# Nanobody mutations against 6-pyruvoyl tetrahydrobiopterin synthase

Target, 6-pyruvoyl tetrahydrobiopterin synthase: MTERIGYITRVQSFSACHRLHLTDEENKEVYGKCNNPYGHGHNYKVEVTVRGKIDPVTGMVMNLTDLKRCIEEVIMIPLDHKNLDKDVPYFADVVSTTENLAIYIWDNMAKALPASLLYEIRIHETDKNIVVYRGE

Starting nanobody, numbered sequentially: EVQLVESGGGVVQPGGSLRLSCAASGFPFSKYMMYWYRQAAGIERELIASILEYGAKLYVDSVKGRFTISRDNSENTMYLQMNSLRAEDTGLYYCAAHDLLVKPGDNDYWGQGTLVTVSS

Predicted starting complex, target first:
């Protein structure tokens, strides 16, 4: 019998700011923007893709409600409306680049999912700046 | 001192039920993701269920519909309700804990395991 493989992607957006390692003058401006409602930050769009067999009975790769809740707890609650460097302890010692954000998200999503379903984390920092990480 | 102590293992017939507990101390339990792992003889330890900080639950296919993970943050205890047990469920069951926000990767803490034997 034919085994069919599916890919499902859930997309969520969140907002966060982060500091750069800048001069004292530049640091003051960056921190002020992050602590200001009109300050400097990013509207990230994250795409979480899982890959697996399409169950012949349920017709699903994975229950989408389970994936949604996992994304809420692993990505949204910890990161949305946060200063990555101040509010997320991981980024106290890791530079908060979009690449490192993708690694953070991958590691925690892969840990939360009990099967090896996680295929790809894709983060849009802007419409033009996209980071893709596949756990390699 | 951090401790995770599993209990509730035992011998049960196929089709039977068991409830495992994992009592935690020495860390802020409510902020941790919690896990059940199982290890059958000659096989690597496998993750079978996860319960996240805010209650999201994830299972491997082999236990879906039969096992239910839960947590009680007021008692610092995680549970695994195991129904419709099968011979292949036999093994050592471990609880584990991990803090997403601080240390992604390997589990921070492990219990010692409780033995579940499913036999006629």
């Amino acid at each position: 019998m034919t085994e069919r493989i599916g890919y499902i992607t859930r997309v969520q957006s969140f907002s966060a700011c982060h500091r750069l390692h800048l001069t004292d003058e530049e640091n003051k401006e960056v921190y002020g923007k992050c602590n200001n409602p009109y300050g400097h930050g990013h509207n990230y769009k994250v795409e979480v893709t899982v890959r697996g067999k399409i169950d012949p009975v349920t017709g699903m790769v994975m229950n989408l409600t389970d994936l949604k809740r996992c994304i809420e707890e692993v990505i949204m609650i910890p990161l949305d409306h946060k200063n990555l460097d101040k509010d997320v302890p991981y980024f106290a010692d890791v530079v908060s680049t979009t690449e490192n954000l993708a690694i953070y998200i991958w590691d925690n999503m892969a840990k939360a999912l009990p099967a090896s379903l996680l295929y790809e984390i894709r983060i849009h920092e802007t419409d033009k700046n996209i980071v893709v990480y596949r756990g390699e | 001192e951090v401790q995770l102590v599993e209990s509730g293992g035992g011998v049960v017939q196929p089709g039977g039920s068991l409830r495992l507990s994992c009592a935690a101390s020495g860390f802020p339990f409510s902020k941790y993701m919690m896990y059940w792992y199982r290890q059958a003889a000659g096989i690597e330890r496998e993750l079978i269920a996860s319960i996240l900080e805010y209650g999201a639950k994830l299972y491997v296919d082999s236990v879906k519909g039969r096992f239910t993970i839960s947590r009680d943050n007021s008692e610092n205890t995680m549970y695994l309700q195991m129904n419709s047990l099968r011979a292949e469920d036999t093994g050592l069951y471990y609880c584990a804990a991990h803090d997403l926000l601080v240390k992604p990767g390997d589990n921070d803490y492990w219990g010692q395991g409780t033995l579940v034997t499913v036999s006629s």

All structures and binding changes are computed predictions, unconfirmed by measurement.

## Round 1: Y54->R, V102->A

What do a positive charge in CDR2 and a smaller CDR3 residue do?

Prediction: Modelled binding is improved, making this the baseline. Binder R54 keeps tyrosine's contacts with target E73 and I77, and its charge may suit the acidic surroundings. Binder A102 gives up target P89, while binder D108 gains a salt bridge to target K111. Neither mutation can be credited alone.

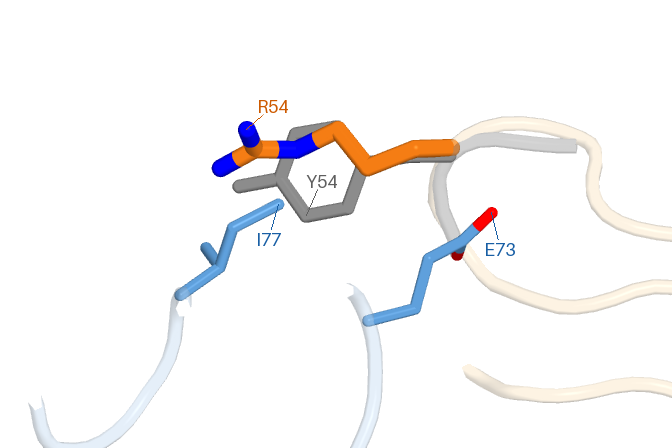
Y54->R beside target E73 and I77, with the old side chain gray, the new one orange and target residues blue. Dashes in these pictures mark polar contacts in a single prediction; some don't hold up in repeat predictions, and the text doesn't count them.

## Round 2: Y35->L

Can leucine replace this CDR1 tyrosine?

Prediction: Computed binding is reduced, so the baseline stays. Tyrosine rests against target K111, which leucine only grazes, and binder H98 loses its hydrogen bonds to target N108 and K111. A broad ring probably supports the long lysine better.

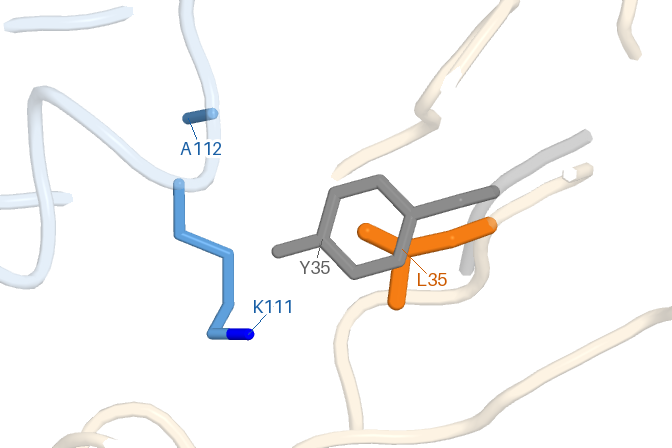
Y35->L near target K111 and A112.

## Round 3: R54->K, H98->Y, L101->I, D106->S

How does one CDR2 mutation fare alongside three in CDR3?

Prediction: Expected binding is greatly reduced. Binder I101 loses leucine's contact with target P89 and its backbone hydrogen bond to target Y90, while binder K54 loses target I77. Isoleucine's branch near the backbone may disturb the loop, though its effect is not isolated.

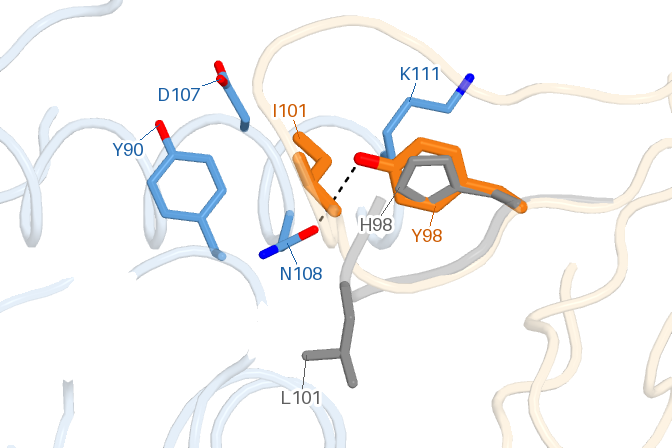
L101->I and H98->Y near target Y90, N108 and K111, with the old binder laid onto the new pose.

## Round 4: E53->P, L100->V

What if CDR2 gains a proline and a CDR3 leucine shortens?

Prediction: The pair greatly reduces modelled binding. Proline, lacking an amide hydrogen, loses the backbone hydrogen bond to target E73. Valine keeps leucine's contacts, but binder H98 and D108 lose their polar links to target K111.

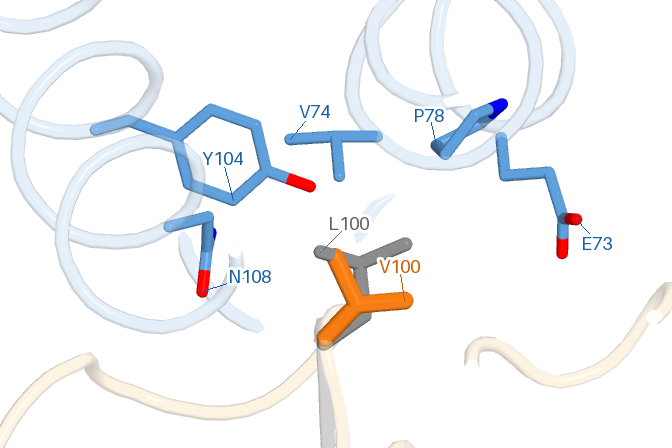
L100->V among target V74, Y104 and N108.

## Round 5: A102->S

Does adding a hydroxyl in CDR3 matter?

Prediction: Computed binding is sharply reduced. Both residues merely brush target Y90, so local contacts do not explain it. Elsewhere, binder H98, K103 and P104 lose interactions with target K111, D93 and V94 respectively, suggesting a loop shift.

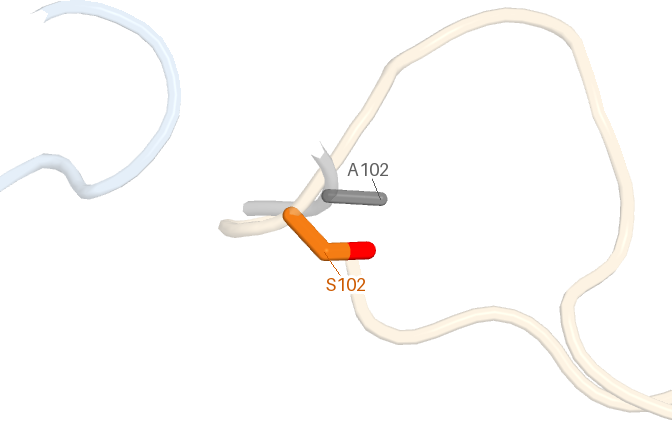
A102->S, with no target residue close enough to draw.

## Round 6: L100->V, L101->M

What follows from replacing neighboring CDR3 leucines?

Prediction: Modelled binding is reduced. Valine trades target V74 for P78, methionine adds target P78 and V88, and the backbone hydrogen bonds persist. These contacts do not explain the decline.

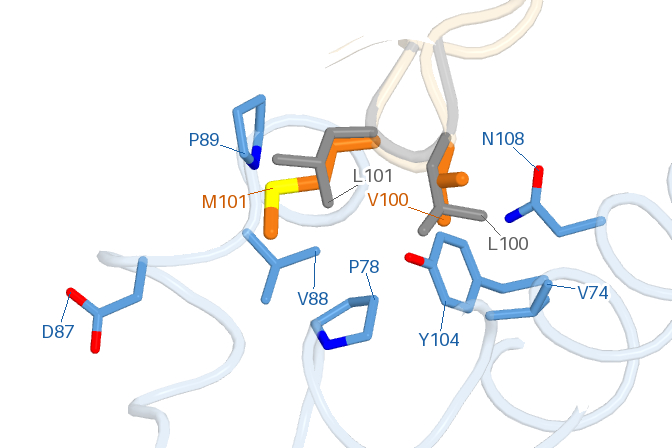
L100->V and L101->M near target V74, P78, V88 and P89.

## Round 7: L52->N, K57->H, P104->F, D108->W

How do two CDR2 mutations combine with two new CDR3 aromatics?

Prediction: Expected binding is greatly reduced, and the complex cannot be modelled reliably. The mutations remove a leucine lying against target C70 and E73, a proline against target Y90 and V94, and an aspartate paired with target K111. Any could matter.

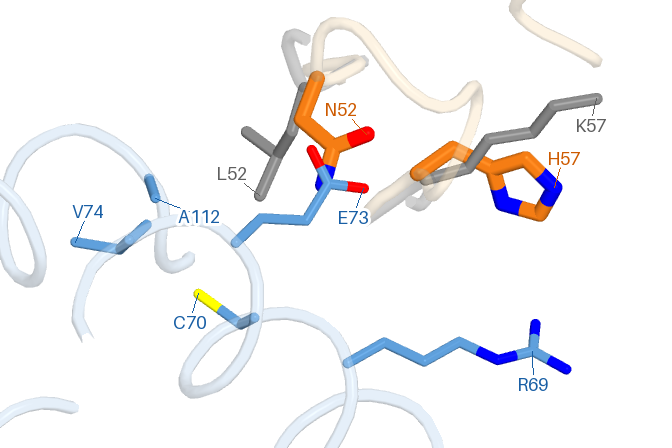
L52->N and K57->H near target R69, C70 and E73, with the variant laid onto the earlier pose.

## Round 8: L52->Y

What does a ring do at this CDR2 position?

Prediction: It greatly reduces computed binding, leaving the binder's placement uncertain. Leucine fits against the target helix at C70 and E73, where tyrosine may be too bulky.

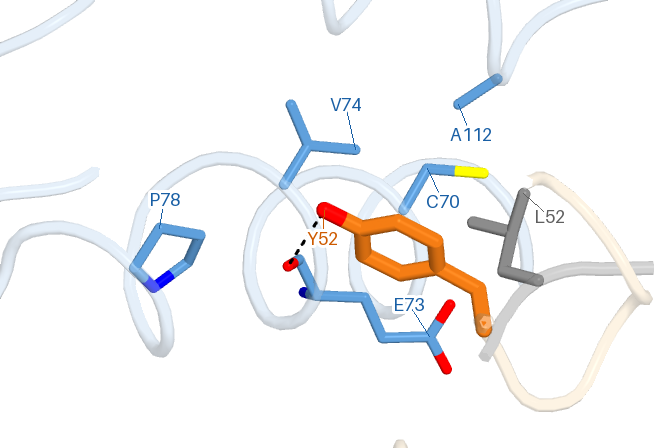
L52->Y beside target C70, E73 and V74.

## Round 9: E53->R, R54->F, L101->G, A102->G

What if two CDR2 mutations accompany two CDR3 glycines?

Prediction: Modelled binding is reduced. The CDR2 contacts survive. Binder G101 keeps the backbone bond to target Y90 but loses target P89, and binder L100 loses its hydrogen bond to target Y104. The glycines may leave the loop too flexible.

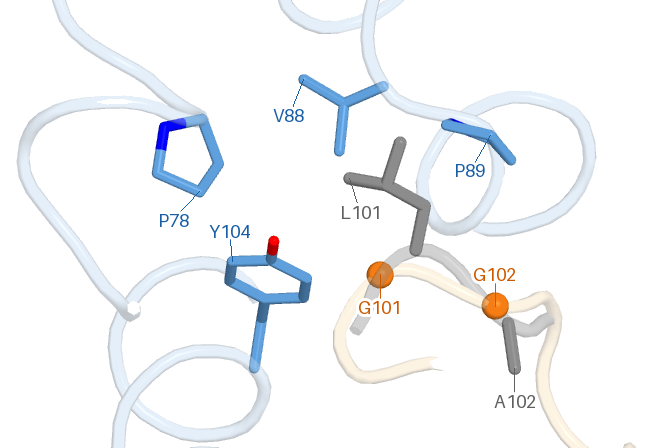
L101->G and A102->G near target P78, V88 and P89.

## Round 10: L52->R

Does arginine suit this CDR2 site?

Prediction: Expected binding is sharply reduced, with no dependable bound arrangement. Although target E73 offers an opposite charge, leucine's place beside target C70 seems unsuited to a long, charged side chain.

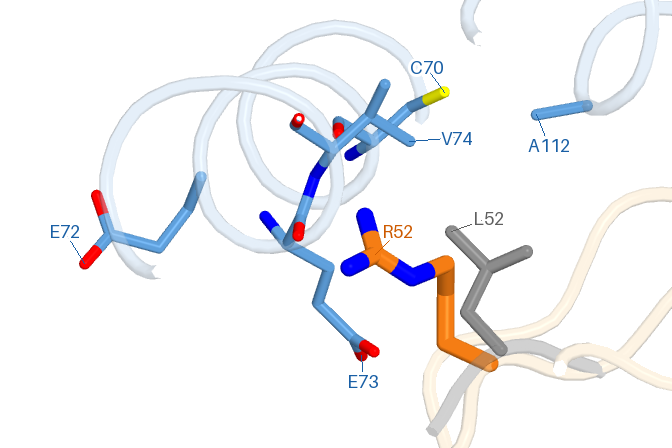
L52->R near target C70 and E73, with the variant laid onto the earlier pose.

## Round 11: S50->V

What happens when this CDR2 serine becomes nonpolar?

Prediction: Computed binding is reduced. Serine hydrogen-bonds to the backbone of target A112, whereas valine only rests against that residue. Nonpolar contact apparently cannot repay the lost bond.

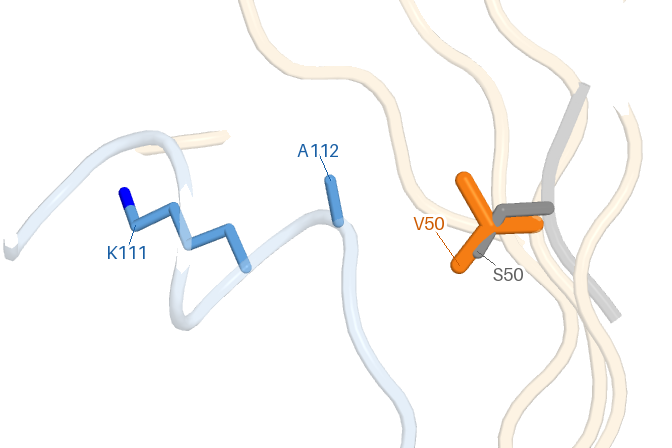
S50->V beside target K111 and A112.

## Round 12: L52->T

How does a smaller, polar residue fare here in CDR2?

Prediction: Threonine greatly reduces modelled binding. It gains a hydrogen bond to target E73 but loses target C70, and binder E53 loses its backbone bond to target E73. Together with the tyrosine and arginine results, this suggests that leucine's size and nonpolar character both matter.

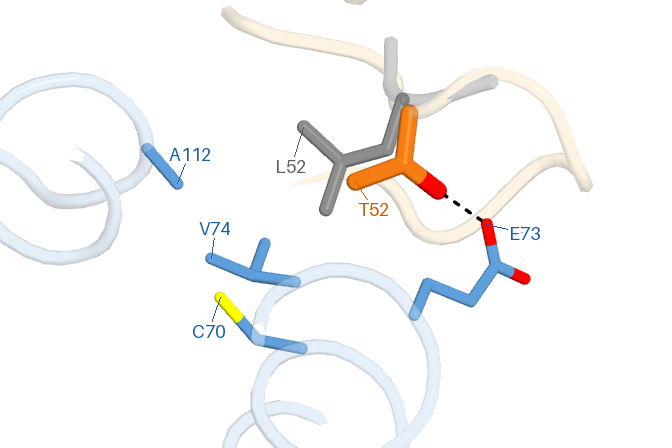
L52->T beside target C70 and E73.

## Round 13: E53->I, R54->S, L100->V, K103->R

What comes of two mutations each in CDR2 and CDR3?

Prediction: Expected binding is greatly reduced. Binder S54 adds a hydrogen bond to target E73 but loses target I77, while binder G55 and A56 lose their backbone bonds to that glutamate. Binder R103 preserves the salt bridge to target D93, and valine trades target V74 for P78. No single cause is isolated.

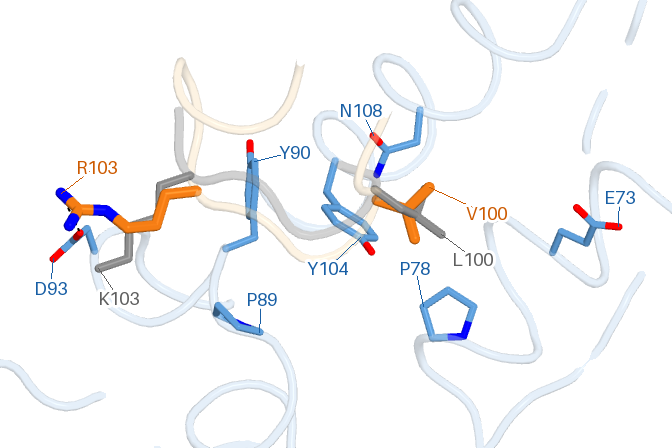
L100->V and K103->R near target P78, P89, D93 and N108.

## Round 14: Y35->E, E53->K, H98->Y, L101->I

What results from mutating all three CDRs?

Prediction: Computed binding is strongly reduced, and no trustworthy complex emerges. The replaced residues contact target E73, P89, Y90, N108 and K111 in the baseline, so several anchors may be disturbed together.

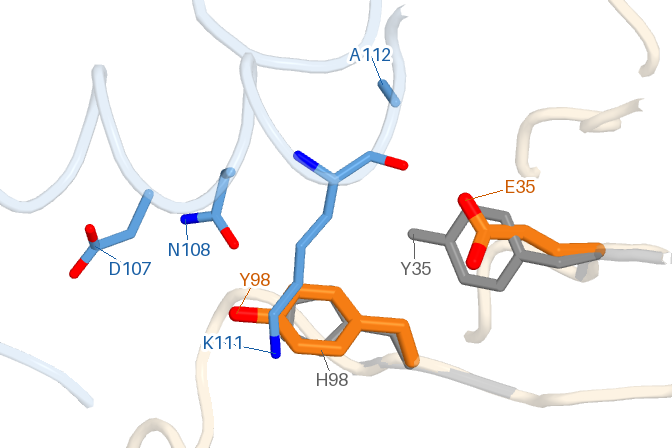
H98->Y and Y35->E near target N108 and K111, with the variant laid onto the earlier pose.

## Round 15: Y35->L, R54->Q, L58->P, L101->E

How does this combination across the CDRs fare?

Prediction: It greatly reduces modelled binding, and the new contacts are uncertain. In the baseline, binder L58 meets target D66, C70 and A112, and binder L101 meets target P89. Proline may distort the first site, and glutamate may clash with the nonpolar character of the second.

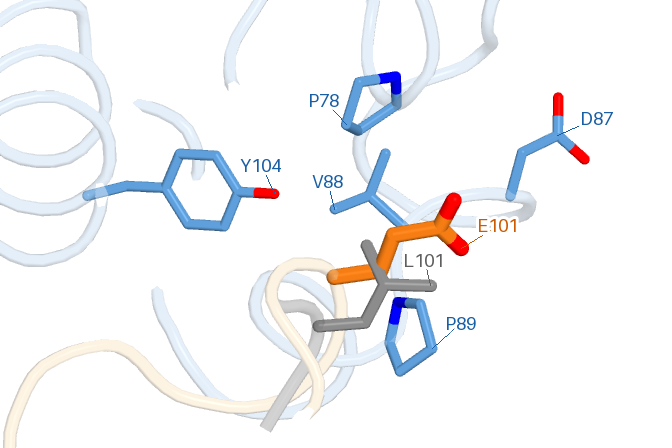
L101->E near target P78, D87, V88 and P89.

## Round 16: M33->F, E53->P, L58->F, L100->V

What if phenylalanines in CDR1 and CDR2 join the round 4 pair?

Prediction: Expected binding is improved, and all four mutations enter the baseline. Where methionine only skims the target, binder F33 lies against target E73, V74 and A112. Binder F58 keeps target D66 and C70 and trades A112 for M62, L113 and P114. Binder G55 and A56 lose their backbone bonds to target E73. Since the other two mutations fare poorly without them, the rings together probably supply the gain by filling nonpolar space.

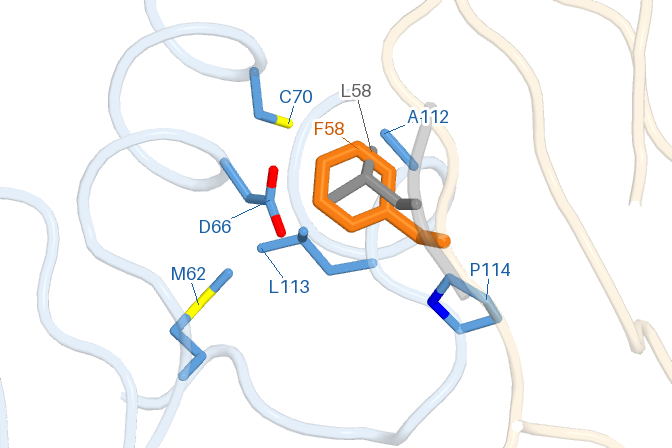
L58->F among target M62, D66, C70, L113 and P114.

## Round 17: P53->H

Can histidine replace the new CDR2 proline?

Prediction: Computed binding is greatly reduced. Histidine adds hydrogen bonds to target E73, which proline simply leans against, while binder F33 loses target A112. The contacts do not readily explain so large a drop.

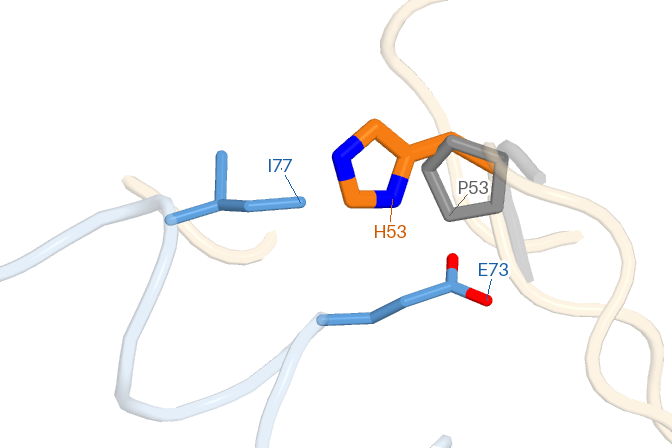
P53->H beside target E73 and I77.

## Round 18: L101->M

What does this CDR3 methionine do by itself?

Prediction: Modelled binding is improved, and the mutation is kept. Methionine retains leucine's contacts with target P78 and P89 and the backbone bond to target Y90, and adds target V88. Its flexible chain may fit this nonpolar patch better. In round 6, the accompanying L100->V may mask that benefit.

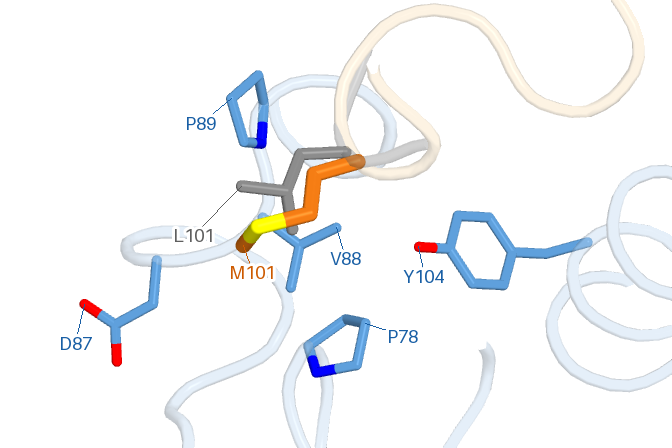
L101->M near target P78, V88 and P89.

## The final design

The best design carries M33->F, E53->P, Y54->R, L58->F, L100->V, L101->M and V102->A. Its predicted binding is greatly improved over the start, with a confidently modelled interface.

Final sequence: EVQLVESGGGVVQPGGSLRLSCAASGFPFSKYFMYWYRQAAGIERELIASILPRGAKFYVDSVKGRFTISRDNSENTMYLQMNSLRAEDTGLYYCAAHDVMAKPGDNDYWGQGTLVTVSS

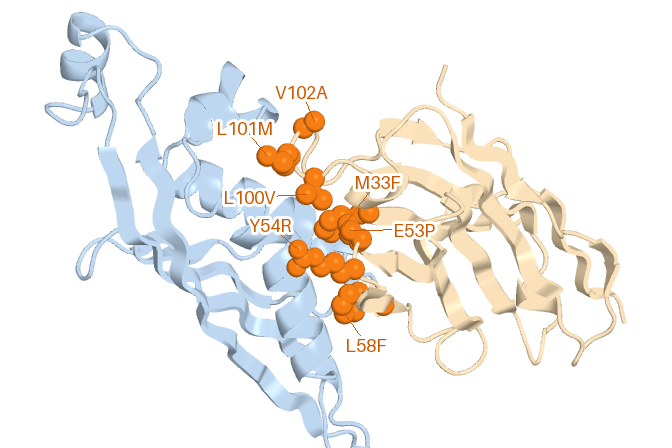
The final complex, with the target pale blue, the binder pale orange and mutated side chains as orange spheres.

## What does this target want from a binder?

Around the target helix bearing C70 and E73, the predictions favor nonpolar coverage: leucine at binder position 52, and phenylalanines together at 33 and 58. Binder R54 adds a backbone bond to target E73 and, in the final model, a salt bridge to target E72.

At target K111 and A112, they favor the ring of binder Y35 and the hydroxyl of binder S50. In CDR3, they favor backbone hydrogen bonds from positions 100 and 101, a flexible nonpolar methionine at 101, and alanine over serine at 102.

They disfavor bulky, charged or polar replacements at binder position 52, leucine at 35, valine at 50, and histidine for proline at 53. Binder P53 and V100 are supported only alongside the phenylalanines, and extra hydrogen bonds to target E73 do not guarantee better predicted binding.